# Substitutions in a minibinder against a GAF domain-containing protein

The target was a GAF domain-containing protein.

Target sequence: MRQFSSTEEKMEYLSNALHDSLEHYYWVGFYFPHEKEMLIGPSAGPPACAAIGYEGVCGAAFKSGKSVIVANVDEFPGHIACDPNSKSEIVVPLKNSNGNVIALLDVDSDRLGAFSESDAVFLEKLVNEISV

Starting binder sequence: MKEETIKFFREIFREARKAFKDGDEEEFKEIYEKYEESLSKEYGDLAYEIKEEIADEFGIDDIDKLSLREKASAMVFFLIMLMFRLMRR

Predicted starting complex, target first:
């Protein structure tokens, strides 16, 4: 039998490790999709919205099933401004074995253009280690 | 046991970030080499596999050409991936 932590325990450690280690990872957390909105899960950084709608960056990643990189959140239609210090954002979907998005890793930076395709590739690898 | 492993890696992360925040590139390189060497010796094939995955993305054909930010990122991702794979396997 392999040793596993619970999925949420891994999410908490991932959020804290990224936030504690990388200065431009200003806020790191997970959102869980529900019928009307997405609810905050494990996270690290300043306080954030407990619930967000599907119109923002997390909603776009949920609908597409793909990672979304936003160089300037003020230019993203439907962006939800939970923290005025948040300038850029990357959202990476976590999928179950059926390919359905069951959570979203949401990373905000207080710097414009903080995230690249390299961040997406590595964050995708990290969330894949949580689910499978 | 898993919680102790995660705490151990978190302390490594914090030590590296402190050196980076202080702007001491030589100290950061020493910390990076110390932990990379130790973890490679301890975890062998698993550490090698993770390094290859990271090298493909960052183009680490010549680590001396990476910026300090790129080296810090590569180290952080290596440590997190290693930690998760140890917890899973």
């Amino acid at each position: 039998m392999r040793q596993f932590s619970s999925t949420e325990e891994k999410m908490e450690y991932l959020s804290n490790a990224l936030h504690d280690s990388l200065e431009h990872y200003y806020w790191v957390g997970f959102y869980f999709p529900h019928e009307k909105e997405m609810l905050i899960g494990p996270s690290a950084g300043p306080p954030a919205c407990a619930a967000i709608g599907y119109e923002g960056v997390c909603g776009a990643a949920f609908k597409s099933g793909k990672s979304v990189i936003v160089a300037n959140v003020d230019e993203f239609p439907g962006h939800i401004a939970c923290d005025p210090n948040s300038k850029s954002e990357i959202v990476v979907p976590l999928k179950n074995s059926n390919g359905n998005v069951i959570a979203l890793l949401d990373v905000d930076s207080d710097r414009l253009g903080a995230f690249s395709e390299s961040d997406a590739v590595f964050l995708e690898k990290l969330v894949n280690e949580i689910s499978v | 046991m898993k919680e102790e492993t995660i705490k151990f890696f978190r302390e490594i992360f914090r030590e590296a970030r402190k050196a980076f925040k202080d702007g001491d590139e030589e100290e950061f390189k020493e910390i990076y080499e110390k932990y990379e060497e130790s973890l490679s010796k301890e975890y062998g094939d698993l550490a090698y596999e993770i390094k290859e995955e990271i090298a493909d993305e960052f183009g680490i054909d010549d680590i001396d050409k990476l910026s300090l930010r790129e080296k810090a990122s590569a180290m952080v991702f290596f440590l997190i991936m290693l930690m998760f794979r140890l917890m899973r396997r």

All structures and binding effects described here were predicted by computation, and none was measured in a laboratory.

## Candidate 1: A74→V and R88→E

A74→V with R88→E was predicted to boost binding over the starting design. On binder helix 4, R88 had formed a salt bridge with target E129, whereas the oppositely charged E88 paired with target K10. Position 74 had no steady target contact before or after. The binder also shifted, bringing helix 1 into new contacts with target Y13 and D20, so neither substitution could take sole credit. This candidate became the reference, the best design so far and the base for further substitutions.

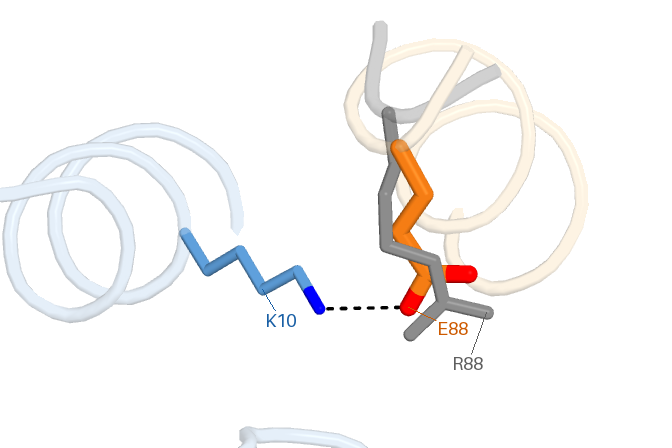
R88→E beside target K10, with the old binder laid onto the new pose (old side chain gray, new orange, target blue). In every panel, a dashed line is a polar contact in that particular model; the text counts only contacts that most of the models share.

## Candidate 2: F13→S, F77→V and I80→W

The calculation strongly disfavored these substitutions, and the reference stood. Binder F13 had rested against target Y13, A17 and S21, while binder F77 and I80 covered a hydrophobic patch including target L14, L18, F122 and L126. The candidate could not be placed confidently. Shrinking the phenylalanines may have removed packing, and tryptophan may have crowded the patch.

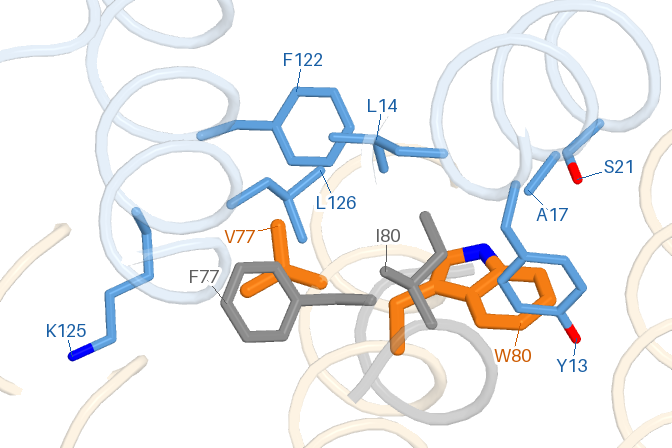
I80→W and F77→V with target Y13, L14, A17, F122 and L126.

## Candidate 3: Y48→D, M81→K and M87→N

This combination gave a predicted loss and was dropped. On helix 4, K81 gained a salt bridge with target E129, but N87 only grazed the target where M87 had packed against its E9 and K10. Binder position 48 made no steady contact. Binder E57 also lost its salt bridge to target K125 and approached the like-charged E129. These costs may have outweighed the new charge pair.

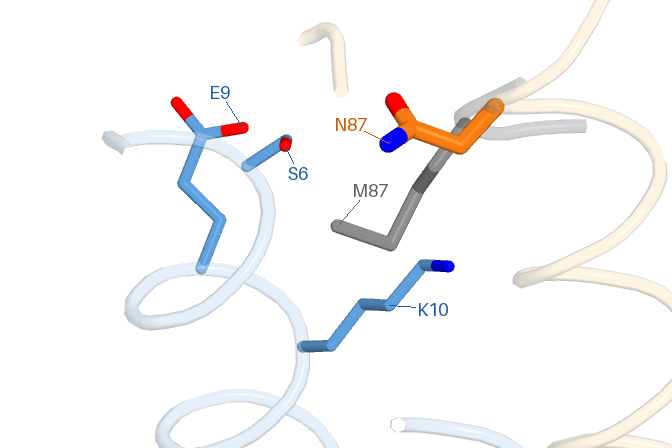
M87→N with target S6, E9 and K10.

## Candidate 4: R17→E, E57→R and I80→Q

A large predicted loss left the reference unchanged. Binder R17 had hydrogen-bonded to the backbone of target H19 and D20, and binder E57 had paired with target K125. No reliable pose emerged, but both charge reversals plausibly introduced repulsion, while Q80 offered a polar amide to a leucine-rich surface.

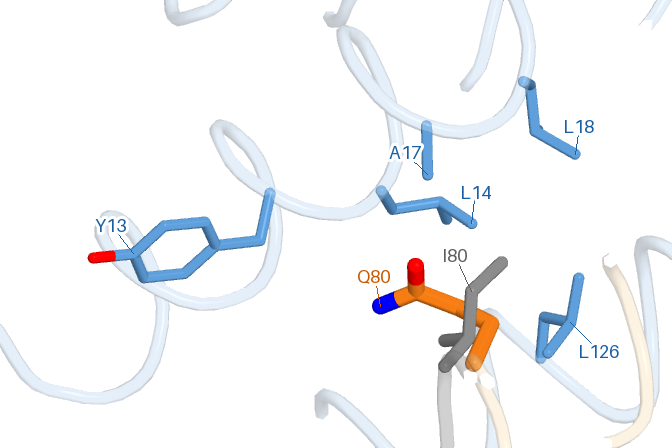
I80→Q with target Y13, L14, A17, L18 and L126.

## Candidate 5: F58→Y and V76→I

Predicted binding was essentially unchanged, and the pair was not kept. On helix 4, I76 retained valine's contact with target L22 and added S21 and F122. On helix 3, Y58 stayed against target K125 but lost F122. The packing gained and lost may have balanced.

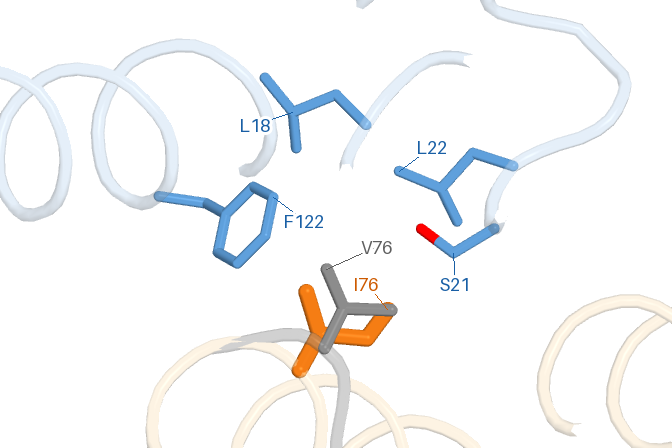
V76→I with target L18, S21, L22 and F122.

## Candidate 6: R17→E, E57→L and I80→F

These substitutions were predicted to diminish binding sharply and were discarded. The binder's placement was uncertain. Glutamate could not donate arginine's hydrogen bonds, leucine could not form a salt bridge with target K125, and phenylalanine, though hydrophobic, may have been too bulky for isoleucine's site.

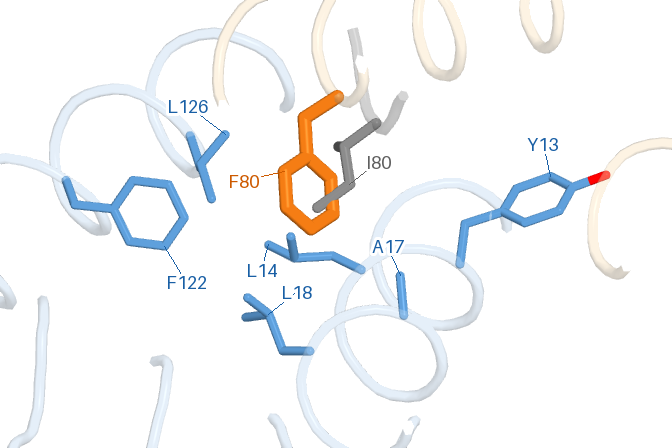
I80→F with target Y13, L14, A17, L18 and L126.

## Candidate 7: F20→I and S73→Q

The pair produced a large predicted gain and became the reference. On helix 4, Q73 kept serine's packing against target F122 and added hydrogen bonds to S118 and D119, presumably through its longer reach. Binder position 20 remained peripheral, brushing target S21 and L22 instead of E23. The hydrogen bonds offered a plausible explanation, although Q73 was not tested alone.

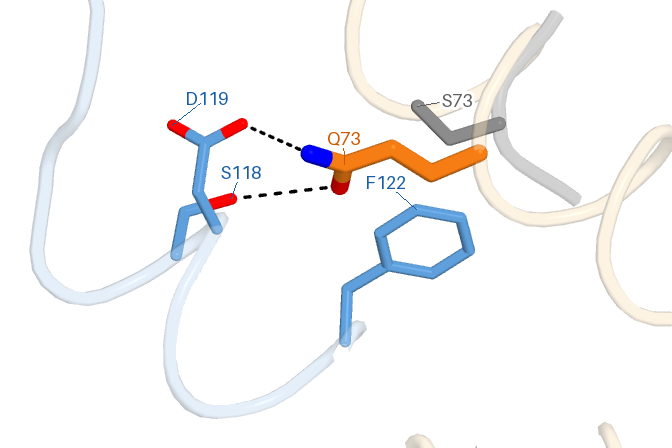
S73→Q with target S118, D119 and F122.

## Candidate 8: F13→Y, Y32→I and R69→K

The calculation favored this set, which was carried forward. On helix 1, the new tyrosine preserved packing against target A17 and S21 while adding packing and a hydrogen bond with the target's own Y13. Its hydroxyl-bearing ring seemed suited to this partly polar surface. Binder K69 kept the salt bridge to target D119 but gave up arginine's hydrogen bonds to H24 and A114. Binder position 32 stayed outside the interface.

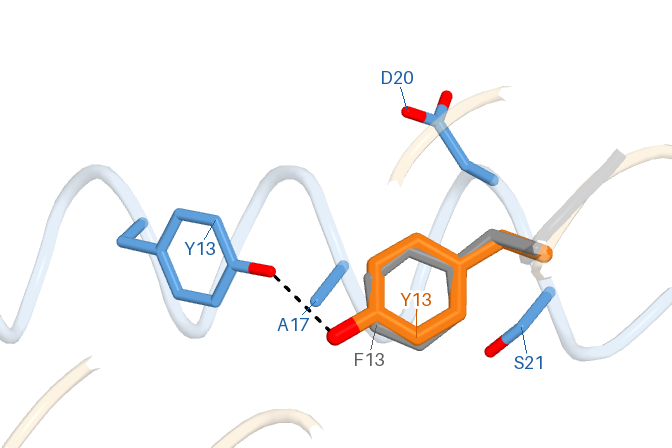
F13→Y with target Y13, A17, D20 and S21.

## Candidate 9: R17→S and F77→W

Binding was predicted to diminish, so the reference was retained. The short S17 still touched target S21 but lost arginine's backbone hydrogen bonds and its contact with E23. Binder W77 kept target K125, L126 and E129 but lost F122. Either change could have been responsible.

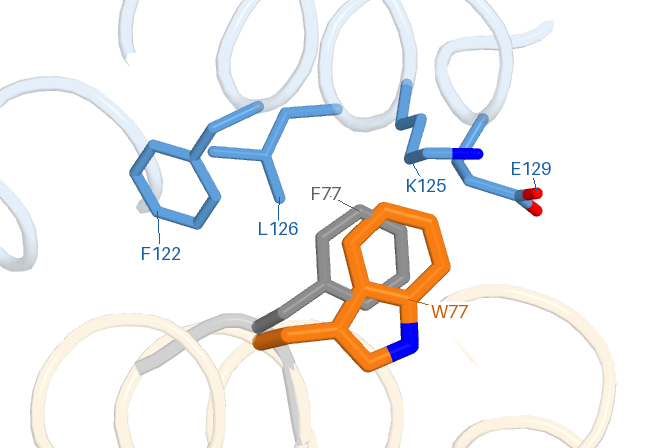
F77→W with target F122, K125, L126 and E129.

## Candidate 10: M81→N and F84→Q

This helix 4 pair was heavily disfavored by the calculation and set aside. F84 had spanned target K10, L14, E129 and I130, whereas Q84 reached only K10. Binder N81 hydrogen-bonded to target E129, apparently too little compensation for the lost hydrophobic packing.

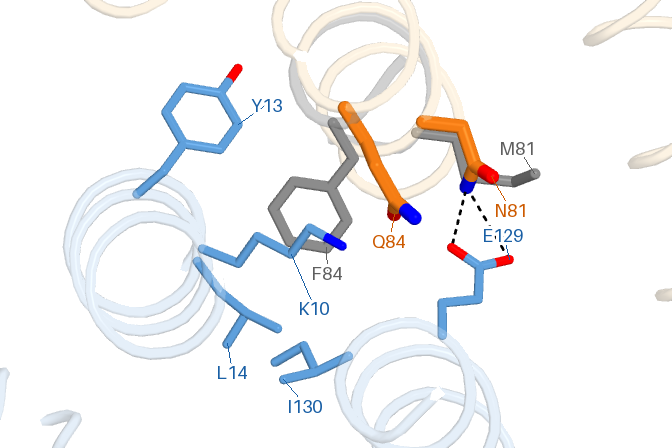
F84→Q and M81→N with target K10, L14, E129 and I130.

## Candidate 11: K2→R and M81→K

A predicted gain made this candidate the reference. Binder K2 had lacked a steady partner, but R2 formed a salt bridge with target E9. Binder K81 kept methionine's packing against target E129 and added a salt bridge, although binder E57 lost its own to target K125. Charge complementarity probably helped, but M81→K had also appeared in disfavored candidate 3, leaving its separate value uncertain.

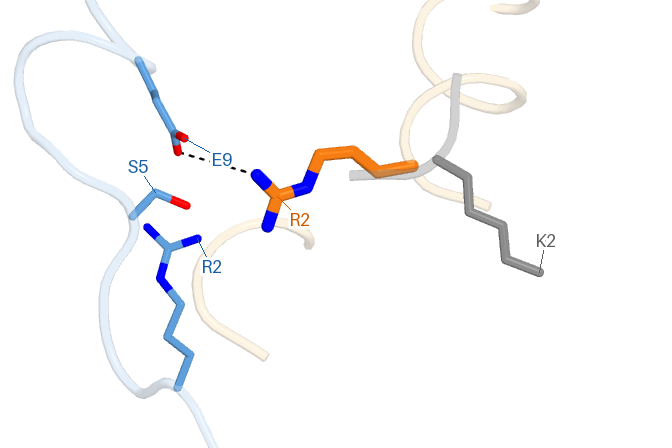
K2→R with target S5 and E9.

## Candidate 12: G23→L, K51→A and M87→L

The result was a large predicted loss, and nothing was kept. Binder M87 had packed against target Y13, while L87 lay against E9 instead. Neither loop position 23 nor helix 3 position 51 contacted the target steadily. Replacing a flexible glycine might have strained the binder's loop, something the contacts could not establish.

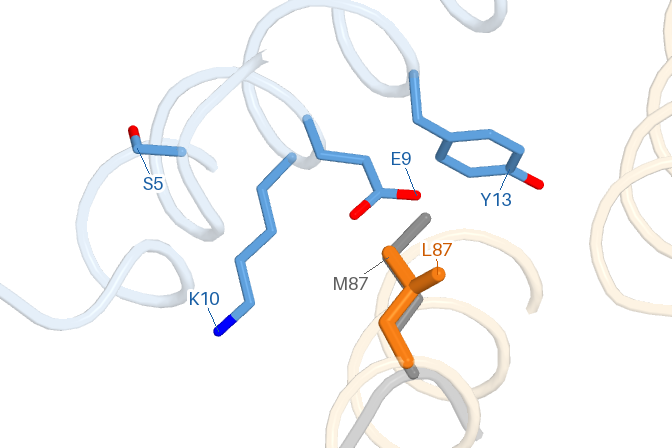
M87→L with target S5, E9, K10 and Y13.

## Candidate 13: R10→K, I20→V and K41→E

The calculation was about neutral toward these substitutions, and the reference remained. On helix 1, R10's salt bridge with target D20 became a glancing lysine contact, and V20 lost isoleucine's marginal contacts. Binder position 41 had no steady partner. The salt bridge therefore seemed dispensable here.

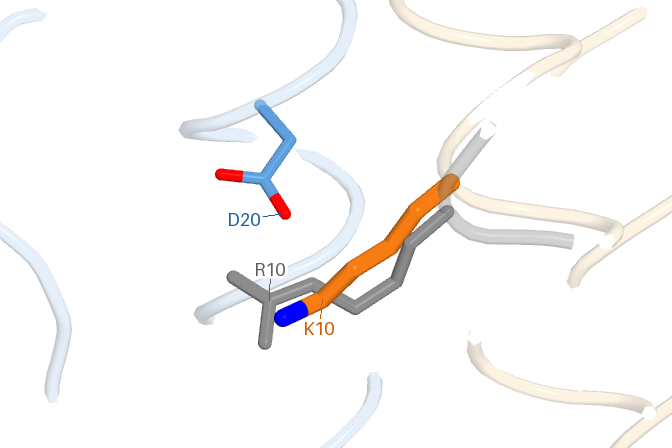
R10→K with target D20.

## Candidate 14: G23→L and M83→I

Together these were predicted to diminish binding greatly, and both were dropped. On helix 4, I83 packed against target Y13 as methionine had, while binder L23 stayed off the interface. Target L14 lost contact with binder F84 and gained it with I80. These modest changes did not explain the size of the loss.

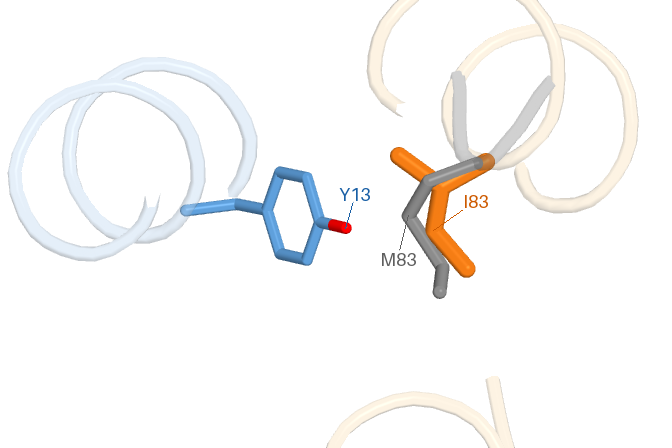
M83→I with target Y13.

## Candidate 15: F8→R, M83→I and M87→L

The calculation strongly disfavored this set, leaving the reference in place. Binder I83 still met target Y13, but L87 lost that contact, and binder F84 again left target L14. Position 8 on helix 1 had no steady target contact. Branched side chains may have fitted less well than the flexible methionines, though no substitution was isolated.

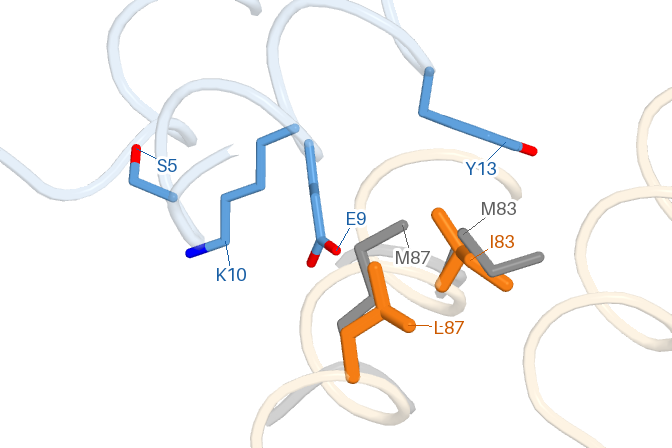
M87→L and M83→I with target E9, K10 and Y13.

## Candidate 16: R10→K, A16→L and I20→V

There was no clear predicted gain or loss, so the set was not adopted. Binder K10 packed against target D20 without arginine's salt bridge. Binder L16 newly brushed target S21 as V20 withdrew, and binder Q73 moved its hydrogen bond from target S118 to D119. This edge of helix 1 again appeared tolerant.

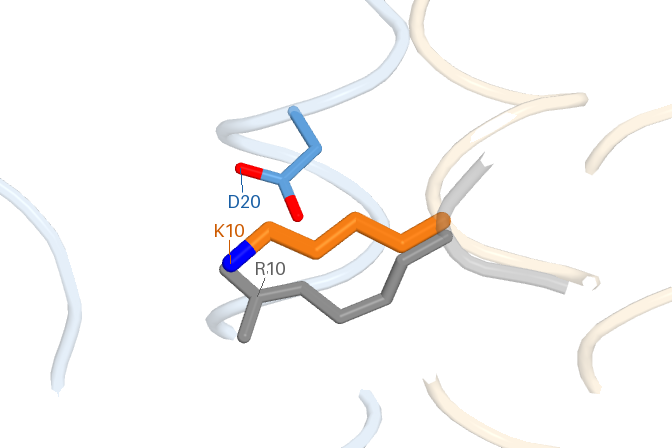
R10→K beside target D20.

## Candidate 17: Q73→V, M83→F and M87→Q

These helix 4 substitutions brought a large predicted loss and were not retained. V73 still packed against target F122 but could not hydrogen-bond to S118. Binder F83 stayed on target Y13, while Q87 traded that contact for a hydrogen bond to target E9. Binder K69 also lost its salt bridge with target D119, suggesting that reduced polar anchoring contributed.

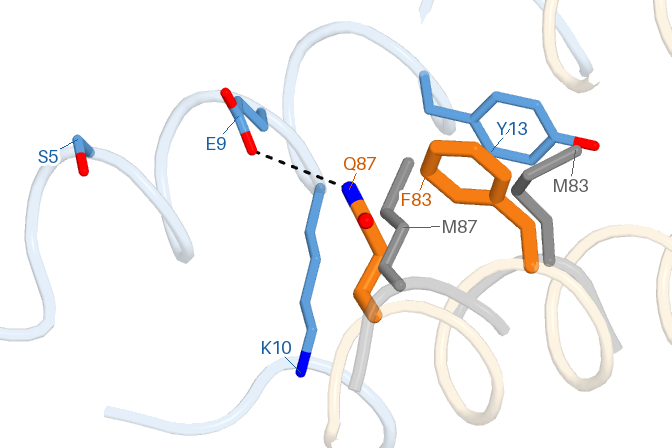
M87→Q and M83→F with target E9, K10 and Y13.

## The final design

Candidate 11 was the best overall, with a confidently modelled interface and a large predicted gain over the start. It carried K2→R, F13→Y, F20→I, Y32→I, R69→K, S73→Q, A74→V, M81→K and R88→E.

Final binder sequence: MREETIKFFREIYREARKAIKDGDEEEFKEIIEKYEESLSKEYGDLAYEIKEEIADEFGIDDIDKLSLKEKAQVMVFFLIKLMFRLMER

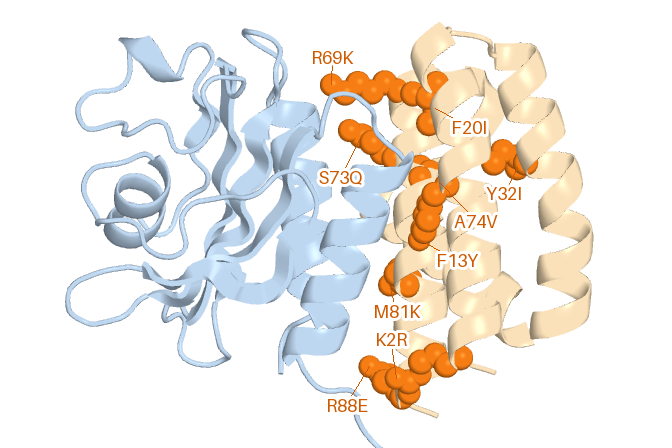
The final complex, with the target pale blue, the binder pale orange and side chains that differ from the start as orange spheres.

## What the predictions favored

The predictions favored a hydrophobic center on binder helix 4: phenylalanine at 77 against target F122 and L126, isoleucine at 80 against Y13, A17 and L126, and phenylalanine at 84 against L14 and I130. Binder methionines 83 and 87 covered target Y13.

Around this center, favored designs offered matching polar partners. Binder Q73 reached target S118, binder Y13 met target Y13, and binder R17 bonded to the target backbone. Positive side chains at binder positions 2, 69 and 81 faced target E9, D119 and E129, respectively, while binder E88 faced target K10.

The calculation disfavored combinations that placed aromatic or polar residues at binder position 80, made 84 polar, resized F77, removed R17 or Q73, or replaced G23, M83 or M87. Because substitutions always came in groups, these preferences remained inferences about the individual positions.